Fitting a Nanobody to a Phage VRR-NUC Domain Protein

A largely helical protein surface that mixes hydrocarbon with charged and polar groups poses a double problem: a binder must cover the nonpolar patches without depriving their polar neighbors of partners. Here that surface belongs to a VRR-NUC domain containing protein from an uncultured Caudovirales phage, and the binder is a nanobody. Every complex is a computer model, and every outcome a prediction drawn from it rather than a measurement.

Target sequence: MTPEGLVKKTIKAMLSHHKVYYTMPLGAGFGVAGVPDFLCCVDGVFLAVEAKAGKGKTTALQDRQLAAIQAAGGHALVIREKNINELEEKLIWIKQNSTALRR

Starting nanobody: QVQLVESGGGLVRPGGSLRLSCAASGSTDNIYSMGWYRQAPGKQRELVARITIFGNTNYADSVKGRFTISRDNAKNAVYLQMNSLKPEDTAVYYCNAFRLSPEGSDYWGQGTQVTVSS

Backbone model:
Amino acid sequence: MTPEGLVKKTIKAMLSHHKVYYTMPLGAGFGVAGVPDFLCCVDGVFLAVEAKAGKGKTTALQDRQLAAIQAAGGHALVIREKNINELEEKLIWIKQNSTALRR
Amino acid sequence: QVQLVESGGGLVRPGGSLRLSCAASGSTDNIYSMGWYRQAPGKQRELVARITIFGNTNYADSVKGRFTISRDNAKNAVYLQMNSLKPEDTAVYYCNAFRLSPEGSDYWGQGTQVTVSS
């Protein structure tokens, strides 16, 4: 398994642990370039997650997509080996704050 | 669903060394972190060291520079090398595993006694 593959597997496990709906769009030469690896619905809130490993960097197209998501009111994270905990913290924060907004 | 088997505890003189081992079995897919906690009589259980599947470590201040945690992901095993042991390190040491699953997250070993005494 590649280092990025292990990061993606860990993100999947984290999302499943928190019972988050997600999809992983295919980038097969169609659709919008730079779409994040994970598109999630967390208690009705949009969260995008881009997986990277080692010294891998987001592309300019990926950066534009992440910024556009945030400008639209969604959340966006770049997750790698050292900041996996940031994903869990974001999920917990969203769930605590989305409940207040919906109820 | 995850069983943790610890070994390597014992009696050692101040300044000595011990190596603790812990192996996970059962439903071991998606064990994110493994580590060691300790509990001395009359005290609360405290984190000693933790290591993630990616090799990221966290140590209690009291053990930094003396203890080294390592992990074998293929064996689902974690090790704690304890050097320069002090009487204050005397405690029961518990292995912990954090598994990412919908059913639960934390699993604990039975504990192994470490005694540092002259």
């Amino acid at each position: 398994m590649t280092p990025e593959g292990l990061v993606k597997k860990t993100i999947k496990a984290m999302l499943s642990h928190h019972k988050v709906y997600y999809t992983m769009p295919l980038g097969a030469g169609f659709g919008v370039a730079g779409v994040p690896d994970f598109l999630c619905c967390v208690d009705g809130v949009f969260l995008a997650v881009e997986a990277k490993a080692g010294k891998g960097k987001t592309t300019a197209l990926q950066d534009r997509q992440l910024a556009a998501i945030q400008a639209a009111g969604g959340h966006a994270l770049v997750i790698r080996e050292k900041n996996i905990n940031e994903l869990e913290e974001k999920l917990i924060w969203i769930k605590q704050n989305s409940t207040a907004l919906r109820r | 669903q995850v069983q943790l088997v610890e070994s390597g505890g014992g009696l050692v003189r101040p300044g000595g060394s011990l190596r603790l081992s812990c192996a996970a079995s059962g439903s071991t897919d998606n064990i994110y972190s493994m580590g060691w906690y300790r509990q001395a009589p009359g005290k609360q259980r405290e984190l000693v060291a933790r290591i993630t599947i990616f090799g990221n470590t966290n140590y209690a201040d009291s053990v930094k520079g003396r203890f080294t945690i390592s992990r074998d992901n293929a064996k689902n095993a974690v090790y704690l090398q304890m050097n320069s042991l002090k009487p204050e390190d005397t405690a029961v040491y518990y292995c912990n595993a954090f598994r990412l699953s919908p059913e639960g997250s934390d699993y604990w070993g039975q504990g192994t006694q470490v005694t540092v005494s002259s």

Residues are numbered sequentially along each chain, not by an antibody convention. Swaps are always in the nanobody, and each variant is compared with its parent, the best design so far.

1. Tyr32→Leu and Ser105→Val are made together. Tyr32, in CDR1, rests against target Thr10 and Ile84, while Ser105, in CDR3, grazes target His17. The pair is predicted to weaken binding greatly, and no reliable complex emerges. Losing the broad aromatic ring is a plausible cause, but the swaps cannot be separated.

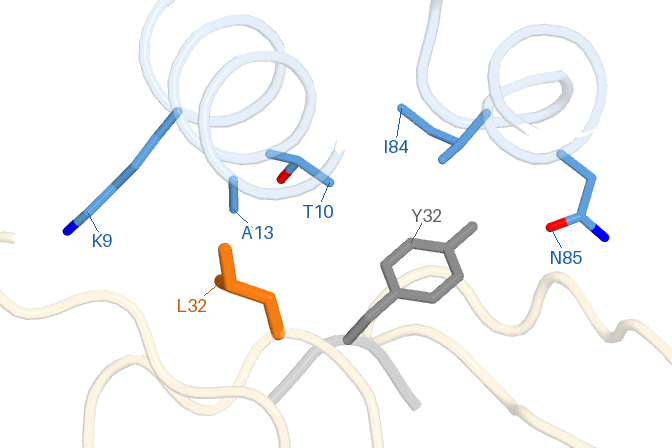
Tyr32→Leu near target Thr10, Ile84 and Asn85, with the old side chain gray, the new one orange and target residues blue. These views use one predicted model apiece and draw its polar contacts as dashes; the text goes by what most predictions agree on, which may be fewer bonds.

2. Ser101→Thr adds a methyl group to a CDR3 residue whose backbone hydrogen-bonds to target His17. Predicted binding is essentially unchanged, and the parent stays. The bond survives and binder Pro102 adds another to His17, but binder Asp29 and Asn30 lose their contacts with target Lys9 and Ala13. These changes may cancel.

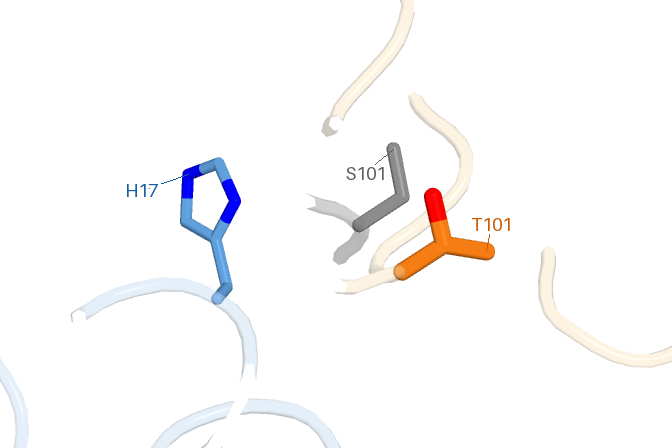
Ser101→Thr beside target His17.

3. Asn56→Gly removes a CDR2 side chain that hydrogen-bonds to the backbone of target Glu81. The predicted loss is large, with no dependable binding pose. Glycine offers this target loop no side chain and may also loosen CDR2.

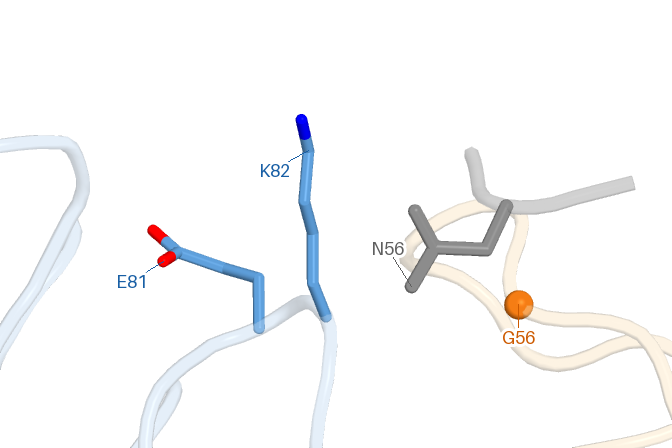
Asn56→Gly with target Glu81 and Lys82.

4. Ser33→Thr alters a CDR1 residue with no lasting target contact. The swap is predicted to improve binding, and this variant becomes the parent. Threonine makes no lasting contact either, so the interface does not explain the gain; its branched side chain may steady the nanobody beside Tyr32.

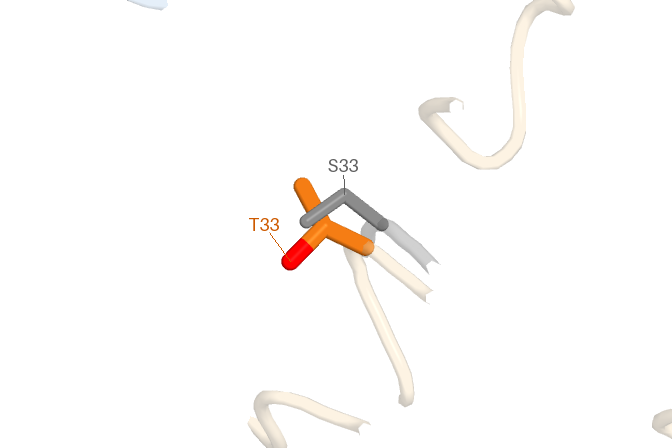
Ser33→Thr, with no target residue near enough to draw.

5. Gly104→Asp puts a charge where CDR3 only brushes target His17. The variant scores below its parent in the prediction and is dropped. Aspartate finds no steady partner, so it may restrict the loop while giving nothing in return.

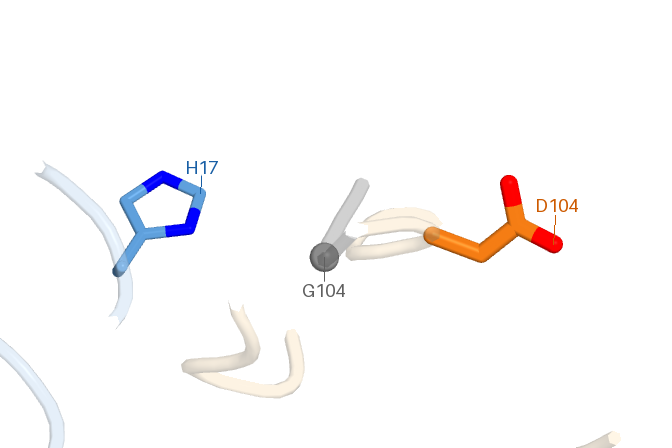
Gly104→Asp near target His17.

6. Asn30→Ala and Tyr32→Phe trim polar groups from CDR1, where Asn30 lies against target Ala13 and Tyr32 against target Thr10 and Ile84. Together they are predicted to destabilize the complex severely, leaving its arrangement uncertain. Keeping the ring is not enough here; the missing amide, the missing hydroxyl or both could be responsible.

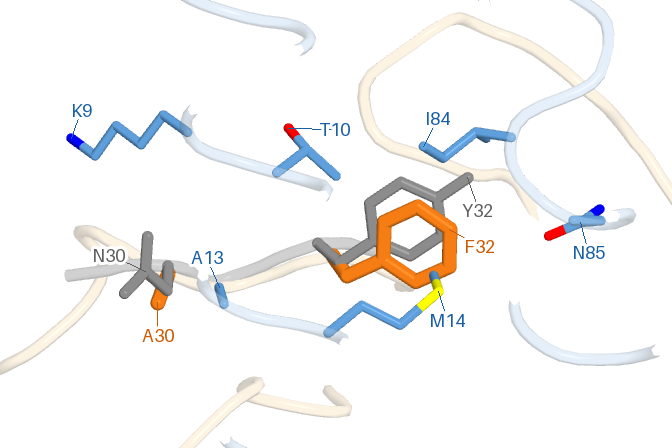
Asn30→Ala and Tyr32→Phe among target Lys9, Thr10, Ala13, Ile84 and Asn85.

7. Pro102→Gly replaces a CDR3 residue in light contact with target Ser16, His17 and Lys19. Binding is predicted to weaken sharply, and the model settles on no convincing pose. Proline restricts the backbone, so its value probably lies more in shaping the loop than in those glancing contacts.

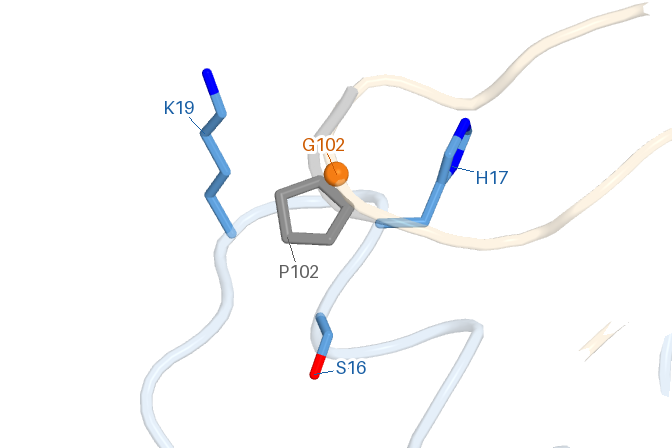
Pro102→Gly near target Ser16, His17 and Lys19.

8. Leu100→Ser and Ser101→Asn change adjacent CDR3 residues. Leu100 nestles against target Ala13, Met14 and His17, and the Ser101 backbone bonds to His17. The result is a large predicted loss, without a trustworthy complex. Small, polar serine would cover that patch poorly, although asparagine may share the blame.

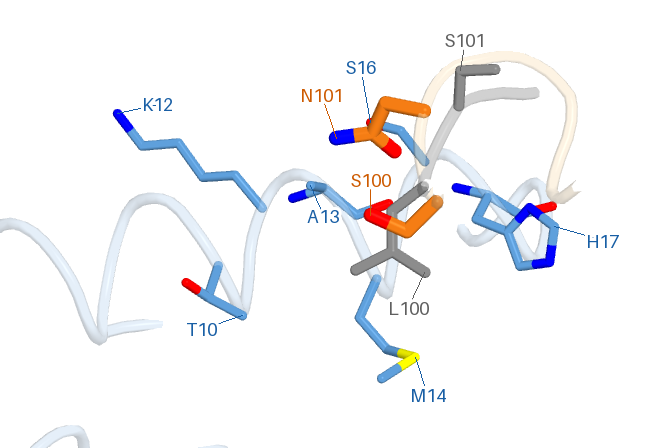
Leu100→Ser and Ser101→Asn, overlaid on the parent's pose, with target Ala13, Met14, Ser16 and His17.

9. Asn56→Asp is paired with Pro102→Gln. In this parent, Asn56 bonds to the target Glu81 backbone and leans on target Lys82, while Pro102 skims target Ser16, His17 and Lys19. The pair is predicted to impair binding severely, and no clear pose results. Aspartate may hold a negative charge too near the Glu81 backbone, but losing proline again could suffice.

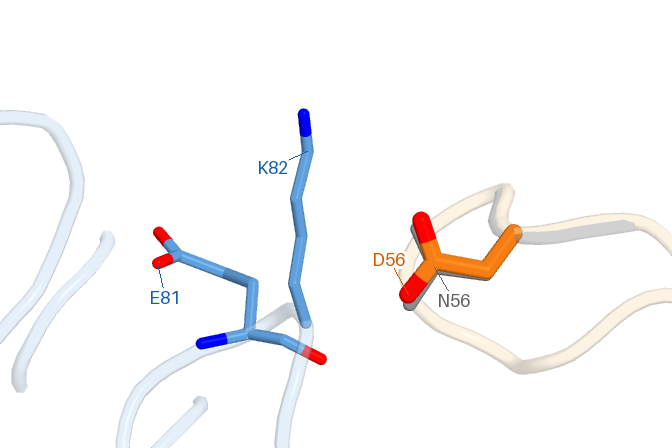
Asn56→Asp, overlaid on the parent's pose, beside target Glu81 and Lys82.

10. Asp29→Tyr replaces the CDR1 residue that forms a salt bridge with target Lys9. The variant scores far below the parent in the model and cannot be placed reliably. A bulky, neutral ring is probably a poor substitute for the carboxylate facing lysine.

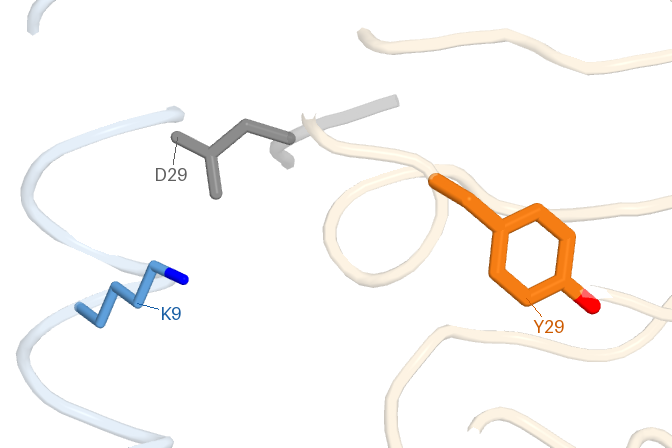
Asp29→Tyr, overlaid on the parent's pose, beside target Lys9.

11. Phe98→Tyr adds a hydroxyl to a CDR3 ring resting on target His17. This is predicted to strengthen binding, and the swap is carried forward. Tyr98 now touches and hydrogen-bonds to both His17 and target Glu88. Binder Tyr32 also gains a hydrogen bond to target Asn85, and the Pro102 backbone gains one to target Lys19. Tyrosine seems to suit this spot because it preserves the packing while satisfying polar neighbors.

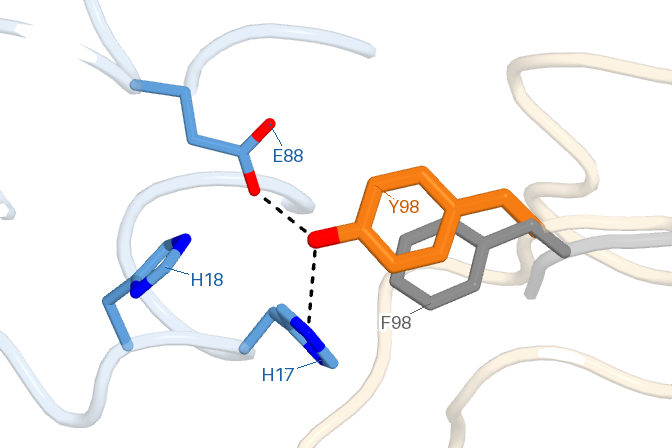
Phe98→Tyr with target His17, His18 and Glu88.

12. Asn30→Tyr and Gly104→Tyr introduce large rings where Asn30 meets target Ala13 and Gly104 grazes target His17. They are predicted to destabilize the complex greatly, and no credible pose is found. Crowding at either position could explain this.

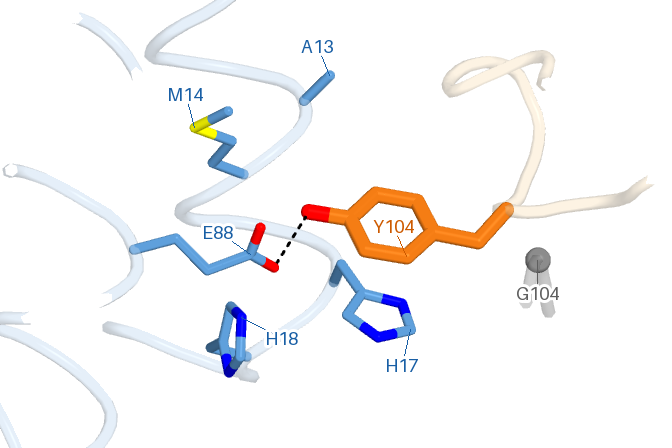
Gly104→Tyr near target Ala13, Met14, His17, His18 and Glu88.

13. Gly104→Asp is tried again, now alongside Tyr98, with the glycine still only brushing target His17. The swap is predicted to impair binding and is not kept. Aspartate again lacks a steady partner, and binder Pro102 comes away from target Ser16, suggesting a disturbed loop.

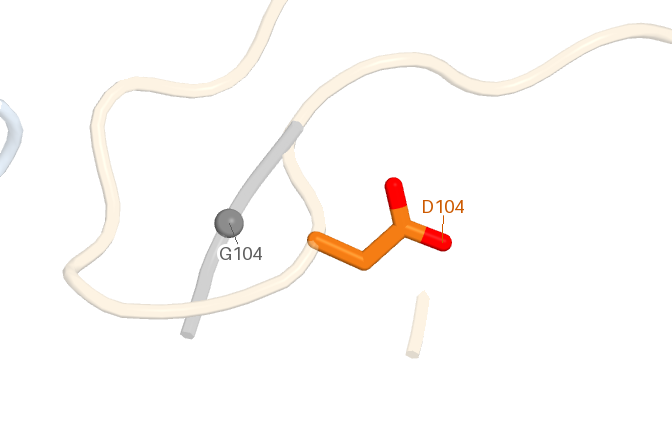
Gly104→Asp, with no target residue within drawing range.

14. Ser101→Ile places a bulky hydrocarbon on the residue whose backbone bonds to target His17. A large predicted loss follows, with no well-defined complex. Since the smaller, polar threonine is tolerated, isoleucine's size or nonpolar character is a likelier cause than its branching.

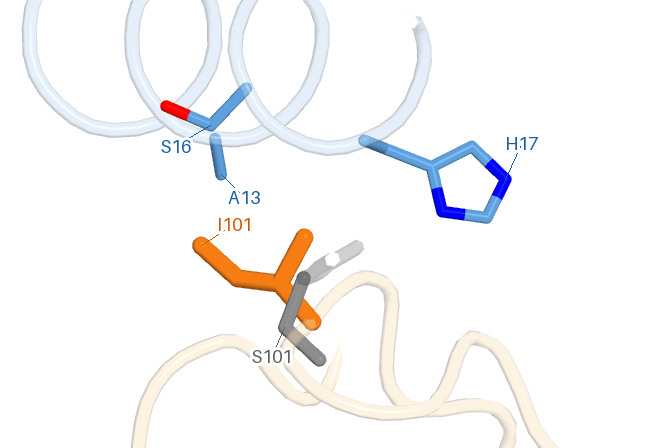
Ser101→Ile beside target Ala13, Ser16 and His17.

15. Asn56→Glu comes with Ser101→Gly. Asn56 contacts target Lys82 and the Glu81 backbone, and Ser101 bonds through its backbone to target His17. The pair is predicted to stabilize the complex, giving a new parent. Glu56 stays against Lys82 but loses the Glu81 bond, which is therefore dispensable in this setting. Gly101 keeps the His17 bond and adds a backbone-to-backbone hydrogen bond with target Ala13, while binder Pro102 leaves target Ser16. Glycine may let the loop approach the helix more closely, and glutamate may suit the nearby lysine, but neither can be credited alone.

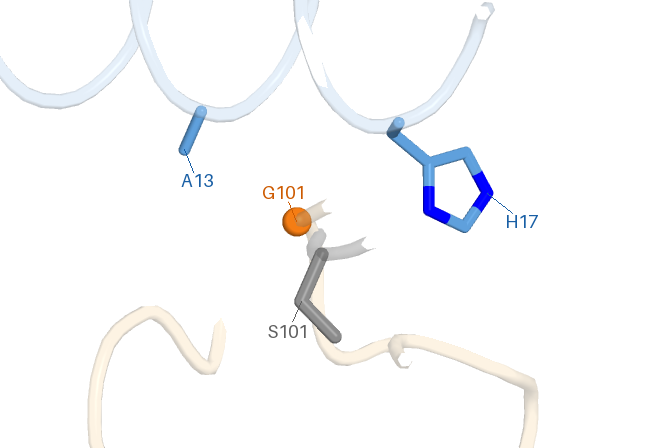
Ser101→Gly beside target Ala13 and His17.

16. Arg99→Thr shortens a CDR3 residue that makes only marginal contact with target His17. Binding is predicted to weaken greatly, so arginine stays. Threonine keeps that marginal contact, yet binder Asp29 loses its salt bridge to target Lys9, and Asn30 leaves target Ala13. Arginine may help position CDR1, although the contacts do not show how.

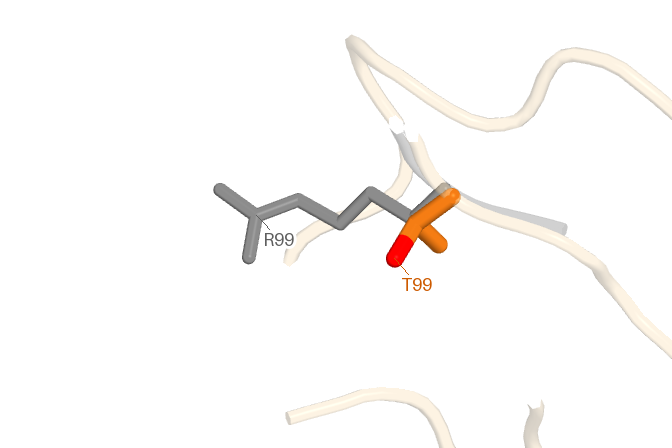
Arg99→Thr, with no target residue close enough to show.

17. Gly101→Ser and Gly104→Ala add small side chains to CDR3. The Gly101 backbone bonds to target Ala13 and His17, while Gly104 skims His17. The variant scores far below its parent in the prediction. Ser101 retains only the His17 bond, and Ala104 has no steady contact. The lost Ala13 bond supports a role for Gly101, though alanine may also strain the loop.

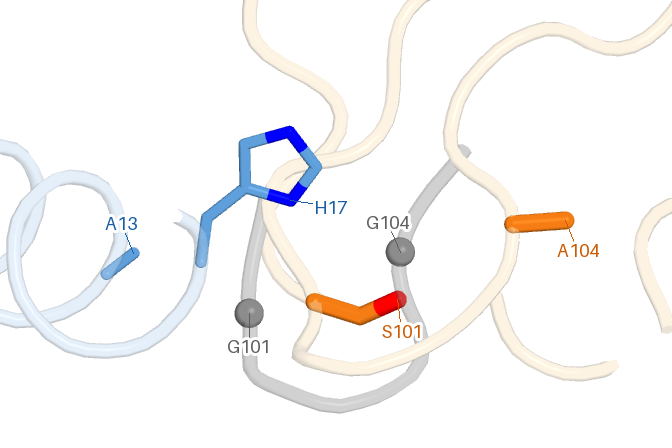
Gly101→Ser and Gly104→Ala near target Ala13 and His17.

The best design is variant 15, carrying Ser33→Thr, Asn56→Glu, Phe98→Tyr and Ser101→Gly. Its interface is modeled with confidence, and it is predicted to bind far better than the starting nanobody.

Final nanobody: QVQLVESGGGLVRPGGSLRLSCAASGSTDNIYTMGWYRQAPGKQRELVARITIFGETNYADSVKGRFTISRDNAKNAVYLQMNSLKPEDTAVYYCNAYRLGPEGSDYWGQGTQVTVSS

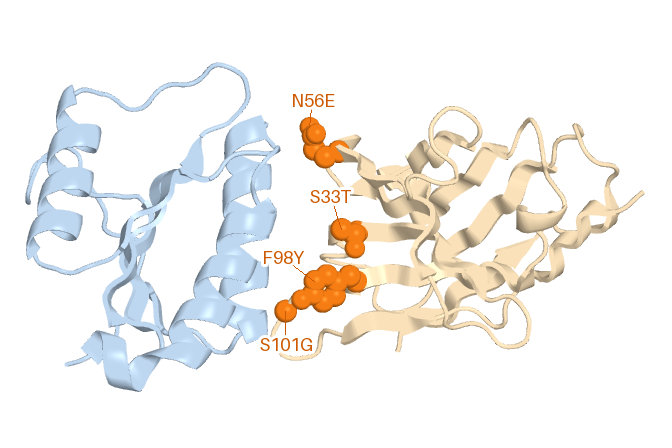
The final complex, with the target pale blue, the binder pale orange and side chains that differ from the start as orange spheres.

Against this target, the predictions favor a nonpolar center with well-matched polar edges. Binder Leu100 covers target Ala13, Met14 and His17. Binder Phe54, never varied, covers target Leu6, Val7, Thr10, Glu81 and Ile84. Tyrosines at binder positions 32 and 98 combine packing with hydrogen bonds, the first to target Asn85 and the second to target His17 and Glu88. Around them, the models favor a carboxylate at binder position 29 for target Lys9, a modest side chain such as asparagine at 30, and glutamate or asparagine at 56 beside target Lys82.

The predictions also favor keeping the residues that seem to shape the binder's loops: Thr33, Arg99, Gly101, Pro102 and Gly104. They argue against bulk at 101, aspartate at 104, glycine at 56 or 102, and treating a residue as expendable because it has little contact with the target.